# A minibinder on the sheet of an NTF2 family protein

A phenylalanine lies exposed on a β-strand of the target, a nuclear transport factor 2 (NTF2) family protein from Aurantimonas sp. CSK15Z-1. Around it, small alanines and further aromatic rings form a hydrophobic patch bordered by charged residues.

Target sequence: MSDIEFAVRRFVEAFNASDWSGLAGLLAEDVAYDPAGGERLIGRQAVHEHLALQARKGRRTLEDLAVFRTEDAPRAALECTLRLDAAPDGARTRRAAALFFDIDDGWISRITAYERPAG

Starting binder sequence: MKRRIKSASKEELRELLEEEAESFRFKPEGGKYYVIVGNIYYEVSQSTAYDLFEEYVKLKFERR

Predicted structure:
């Protein structure tokens, strides 16, 4: 497993565990994060706060993972399903999602997120 | 079900993507990479899979 693929899988593990401190530790200090449907966030703390606030809306889980990388660049893509378990009544949605990662000296320096609307 | 496996160039698969994006799926499996169009599996290199997936996402997914 390449260092790049390993970084993506560690990101997913932390995300799925709601381990926002662990997730932030994978990011460059000045990471740029472009969430689906929102404004760009800069920095570890901004990403941490955003993910924690999103978690208050419901549990988000990344499933059905497929990881792709380029051979000559420190970049990876993650295809997955985003599951949201919202509210106590068990409202559940699943959406196709994609995340693109830039890795700089072993740290995730950029994340760009995309989602398809739920049908 | 039996897989139909074919080969195609990256450029041929790009043309298919522009015409039939709704039918595309992407699957890394067993150290190999497949671009699936309908019921046909196209074995591709890792970098081809990445490039086509990125193009597919830009066509089919939203960012705001």
């Amino acid at each position: 497993m390449s260092d790049i693929e390993f970084a993506v899988r560690r990101f997913v593990e932390a995300f799925n565990a709601s381990d926002w401190s662990g997730l932030a530790g994978l990011l460059a200090e000045d990471v740029a994060y472009d969430p689906a449907g929102g404004e760009r966030l800069i920095g570890r703390q901004a990403v941490h706060e955003h993910l924690a606030l999103q978690a208050r809306k419901g549990r988000r889980t990344l499933e059905d993972l497929a990881v792709f990388r380029t051979e000559d660049a420190p970049r990876a893509a993650l295809e997955c399903t985003l599951r949201l378990d919202a509210a106590p009544d068990g409202a559940r949605t699943r959406r196709a999602a994609a995340l693109f990662f830039d890795i700089d000296d072993g740290w995730i320096s950029r994340i760009t997120a995309y989602e398809r609307p739920a049908g | 079900m039996k897989r139909r496996i074919k080969s195609a160039s990256k450029e041929e698969l790009r043309e298919l993507l522009e015409e039939e994006a709704e039918s595309f799926r992407f699957k890394p499996e067993g150290g190999k990479y497949y671009v699936i169009v309908g019921n046909i599996y196209y074995e591709v290199s890792q970098s081809t899979a990445y490039d086509l997936f990125e193009e597919y996402v830009k066509l089919k997914f939203e960012r705001r």

That phenylalanine is the target's F68. The 64-residue binder surrounds it with F26, P28 and Y33 from its strands and A49, Y50 and F53 from its second helix. The helix continues across the target's F100 and Y114 and ends in a short tail.

All structures and outcomes here are model predictions, and none has been checked by experiment. Each variant is compared with the parent, the best design so far, and every substitution is in the binder.

## The middle of the second helix

E54K leaves the score essentially unchanged. The binder's E54 forms a salt bridge with the target's R75 and rests against F100, while lysine keeps only the F100 contact. The salt bridge therefore appears to add little, as is common for ion pairs exposed to water. The parent keeps E54.

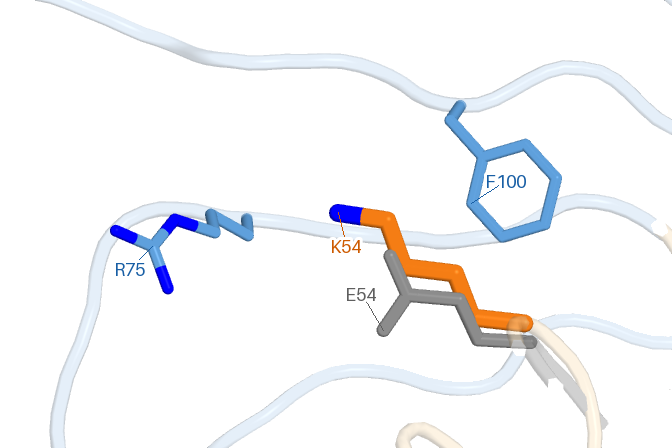
E54K near the target's R75 and F100, with the old side chain in gray, the new one in orange and target residues in blue. Here and below, any dashes link polar atoms that lie close in one sampled model; the text follows the consensus of the predictions, so the two can differ.

With S9T, D51H and F53L together, the modelled interface improves. Position 9, in a loop, has no lasting target contact with either side chain, and H51 just reaches the target's T70. The smaller L53 keeps the contacts of F53 with F68, E79 and F100 but gives up A77, L78 and A98.

Elsewhere, the binder's F26, Q46 and K58 gain contacts with E79, F68 and Y114, respectively. Its V57 and F61 leave A98, and its K60 is no longer near the like charge of R116. The helix may be settling differently, but no single substitution can be credited. This variant becomes the parent.

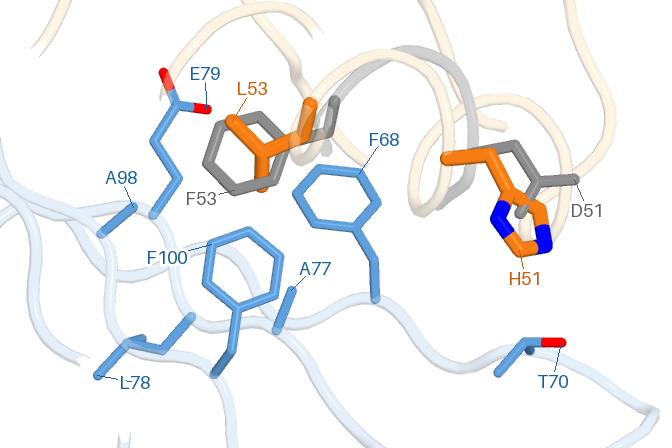
F53L and D51H, with the target's F68, T70, A77, L78, E79, A98 and F100.

## The tail and the contact with F100

R63Q makes no real difference to the calculation. In the binder's tail, R63 lies against the target's D34, T112 and Y114, whereas glutamine finds no steady partner. These peripheral contacts seem dispensable, and the parent stays as it is.

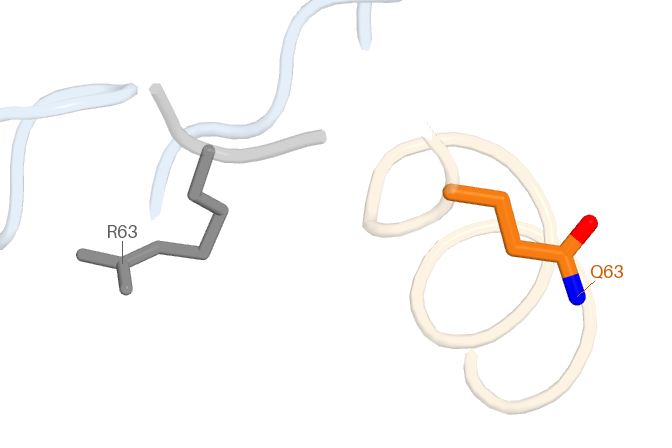
R63Q, with the old binder laid onto the new pose and no target residue near enough to draw.

E54F is predicted to bind more weakly and is set aside. Phenylalanine touches the target's F100, as glutamate does, but the binder's L53 loses its own contact with that ring and K60 returns to the vicinity of R116. The bulky side chain may shift the helix without reaching any new partner.

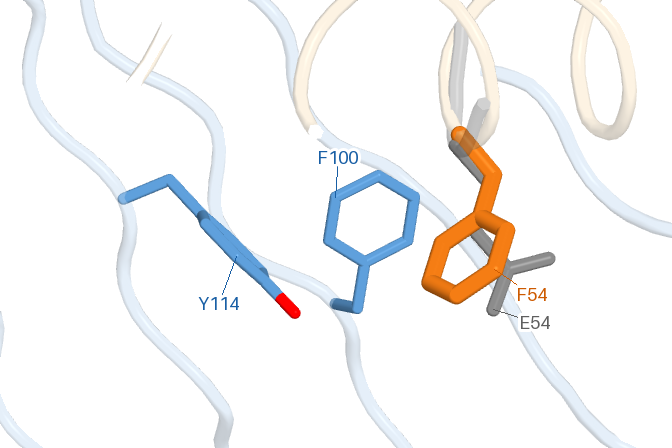
E54F beside the target's F100 and Y114.

## The strand beside F68 and E79

F26L is inferior by the score. On the binder's second strand, F26 lies against the target's F68 and E79, and its backbone forms a hydrogen bond to E79. Leucine retains only F68. In addition, the binder's K58 leaves Y114 and its K60 approaches R116. A flat ring probably spans this spot better than a shorter, branched side chain, and F26 stays.

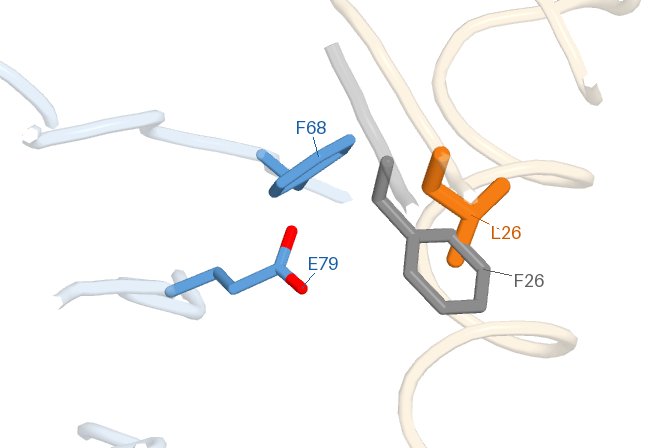
F26L with the target's F68 and E79.

F26E makes the modelled interface deteriorate sharply. Glutamate keeps the F68 contact and the backbone hydrogen bond, but puts a negative charge next to the target's E79. The binder's P28 loses F68 and its L53 loses E79, while its E22 gains a backbone hydrogen bond with R116. Repulsion and the missing ring plausibly both contribute. The substitution is dropped.

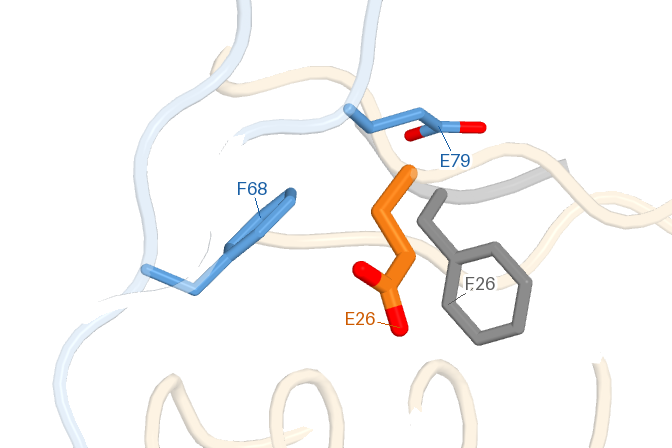
F26E with the target's F68 and E79.

## Along the helix and its tail

The combination of A49N, Y50F and F61Y scores about level with the parent. N49 still touches the target's F68, and F50 covers the same surface as Y50: F68, R69, T70, R75, A76, A77 and F100. Y61 adds A98 to the contacts of F61 with A96, A97, Y114, E115 and R116.

The binder's H51 also gains a hydrogen bond to D72 and its V57 regains A98, but F26 loses E79, and Y33 and Q46 lose F68. The rings at 50 and 61 may matter more than their hydroxyls, although opposing effects could cancel. None of the three is kept.

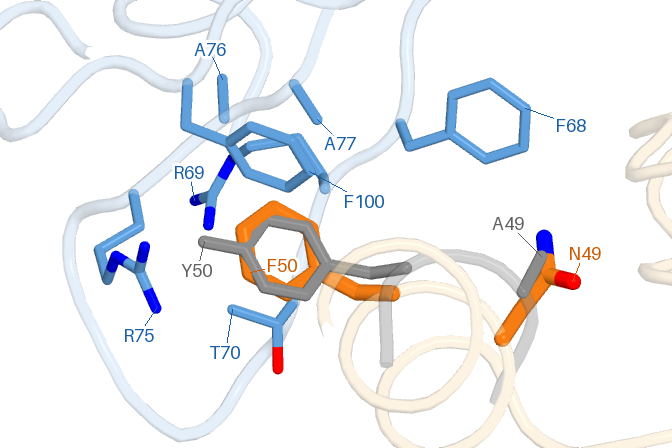
Y50F and A49N, with the target's F68, R69, T70, R75, A76, A77 and F100.

R64G has no appreciable effect on the score. The binder's terminal residue only grazes the target's G37 and G38, whether arginine or glycine, so its side chain seems to contribute little. R64 remains.

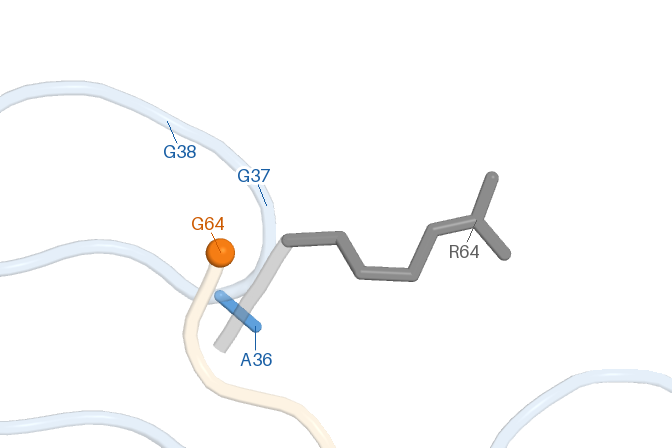
R64G near the target's A36, G37 and G38.

E54S is likewise neutral in the calculation and is not adopted. Serine keeps the contact that glutamate makes with the target's F100. Together with the lysine and phenylalanine variants, this suggests that position 54 accepts polar side chains regardless of charge more readily than a large hydrophobic ring.

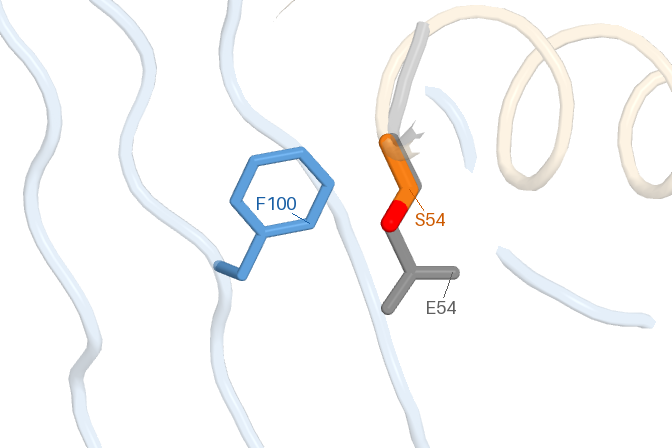
E54S beside the target's F100.

A49W is strongly disfavored by the calculation. In the parent, the methyl group of A49 sits directly against the target's F68. With tryptophan, the complex has no reliable predicted arrangement, so its contacts cannot be read. An indole is probably too large for this crowded spot, and alanine stays.

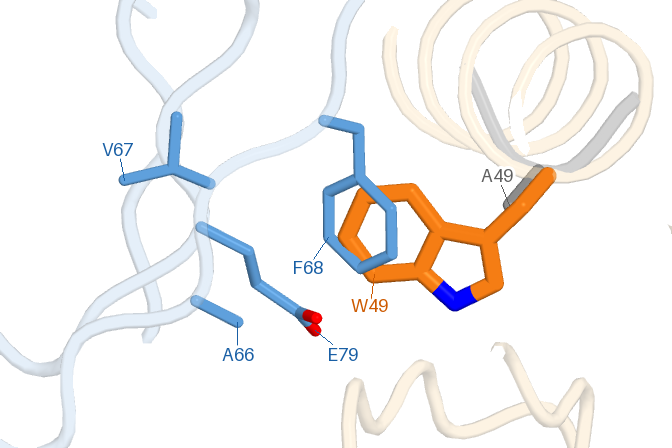
A49W laid onto the parent's pose, with the target's A66, V67, F68 and E79.

E62G is predicted to bind more tightly. Just beyond the helix, E62 makes a backbone-to-backbone hydrogen bond with the target's E115 and touches P117. Glycine gives up both and only brushes Y114, so the contacts do not explain the gain. Added backbone freedom or the removal of an acidic side chain might help. G62 is carried forward in the new parent.

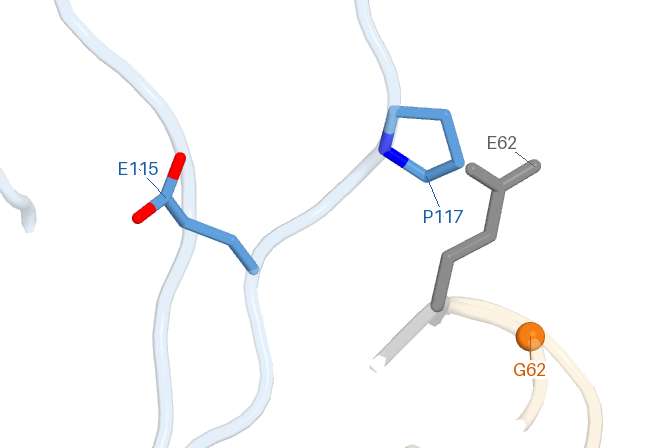
E62G with the target's E115 and P117.

Y50W is far inferior by the score. The binder's Y50 lies across the target's F68 to T70, R75 to A77 and F100, but the tryptophan variant cannot be placed on the target with confidence. The short side chains of A76 and A77 may leave room for a six-membered ring and little more. The parent retains Y50.

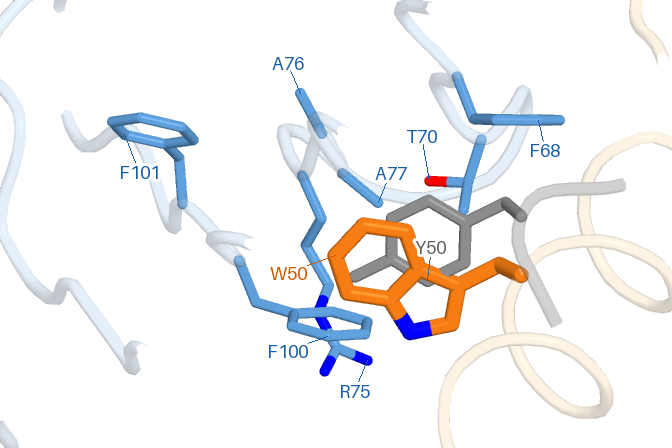
Y50W among the target's F68, T70, R75, A76, A77, F100 and F101.

K60M is favored by the calculation and joins the parent. Near the end of the helix, lysine makes only glancing contact with the target's P117, and methionine with R116 and P117. Elsewhere, the backbone hydrogen bond from the binder's F26 to E79 disappears. These contacts offer little explanation, though a neutral, helix-friendly side chain may suit the neighborhood of an arginine better than a positive one.

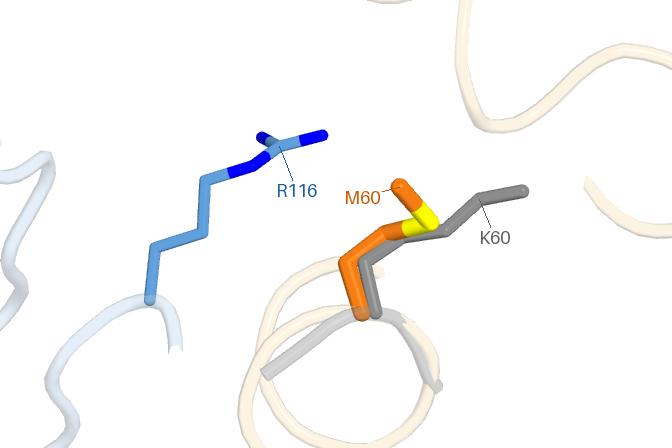
K60M near the target's R116.

## The residues around F68

F26E, now made in the parent carrying G62 and M60, is predicted to bind more weakly. The ring of F26 rests against the target's F68 and E79, whereas glutamate hardly reaches either. The loss is clear, though smaller than before. Since leucine also falls short here, lost ring packing is a likelier common cause than charge alone. F26 is kept.

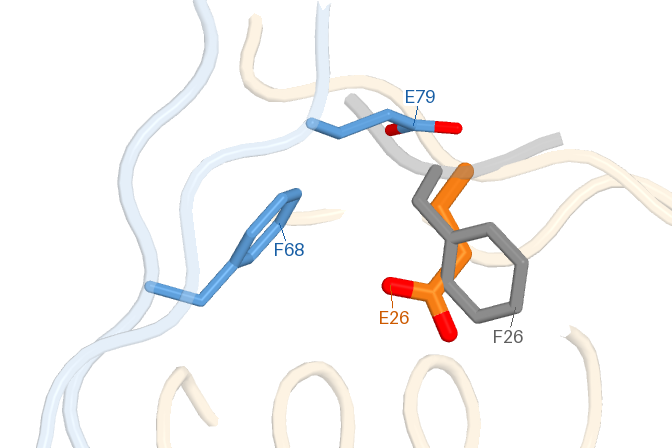
F26E in the updated parent, with the target's F68 and E79.

Y33F neither helps nor harms the modelled interface. On the binder's third strand, either ring touches the target's F68, so the hydroxyl appears unnecessary. The parent keeps tyrosine.

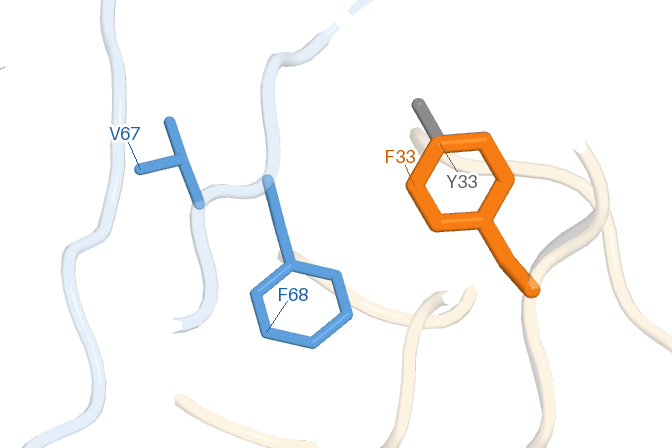
Y33F beside the target's V67 and F68.

When F26Y, Y50R and F61V are combined, the modelled interface deteriorates severely, and no dependable pose emerges. In the parent, F26 meets the target's F68 and E79, Y50 lies between R69, R75 and their neighbors, and F61 covers A96, A97 and Y114 to R116. Arginine would bring positive charge toward the target's arginines, and valine would cover less surface, but the individual effects cannot be separated. The variant is discarded.

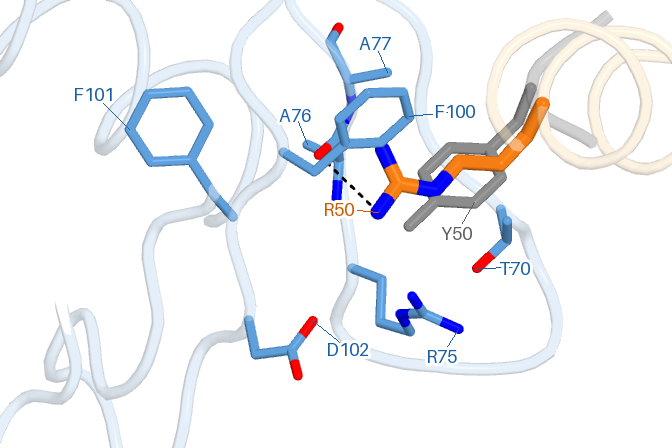
Y50R with the target's T70, R75, A76, A77, F100, F101 and D102.

I40V, Q46E and Y50E together are heavily disfavored by the calculation, leaving the binder's placement uncertain. I40, on the fourth strand, has no steady target contact. Q46 touches the target's F68 and R69 and forms a hydrogen bond to the R69 backbone. Glutamate would lack the amide donor at 46 and replace a broadly packed ring with a charge at 50. Either could hurt, but neither is isolated, and the parent stands.

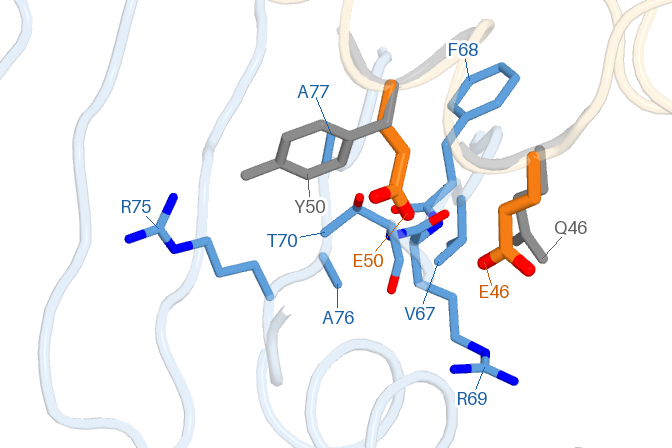
Y50E and Q46E laid onto the parent's pose, with the target's V67 to T70 and R75 to A77.

## What the predictions favor on this surface

The best design carries S9T, D51H, F53L, K60M and E62G. It is far superior to the starting binder by the score, and its interface is predicted with confidence.

Final binder sequence: MKRRIKSATKEELRELLEEEAESFRFKPEGGKYYVIVGNIYYEVSQSTAYHLLEEYVKLMFGRR

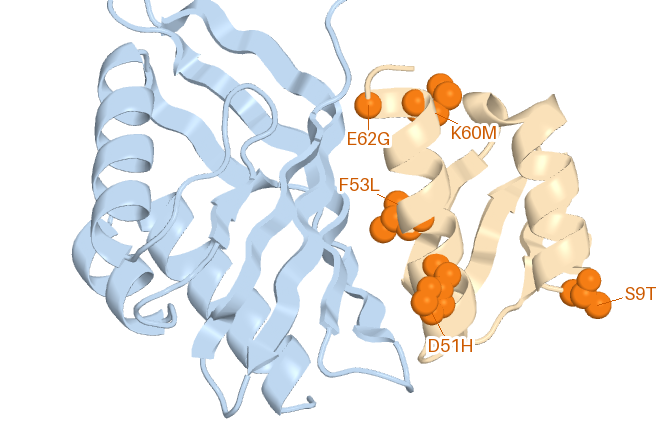
The final complex, with the target in pale blue, the binder in pale orange and the side chains that differ from the start as orange spheres.

The predictions favor a close, largely hydrophobic enclosure of the target's F68. In the binder, this means phenylalanine at 26, a six-membered ring at 33 and 50, and a compact residue at 49, supported by P28 and L53. Alongside, the binder's Q46 forms a hydrogen bond to the R69 backbone, and its S47 and H51 form hydrogen bonds to T70. Farther along the helix, V57, K58 and F61 gather around the target's Y114, with F61 also covering A96 and A97.

At the edge, the calculation prefers methionine to lysine at binder position 60 and glycine to glutamate at 62. It is largely indifferent to the polar residues tried at 54 and to the arginines at 63 and 64. It argues against leucine or glutamate at 26, tryptophan at 49 or 50, and phenylalanine at 54. Charged residues at 50 also look unpromising, although they appear only alongside other substitutions.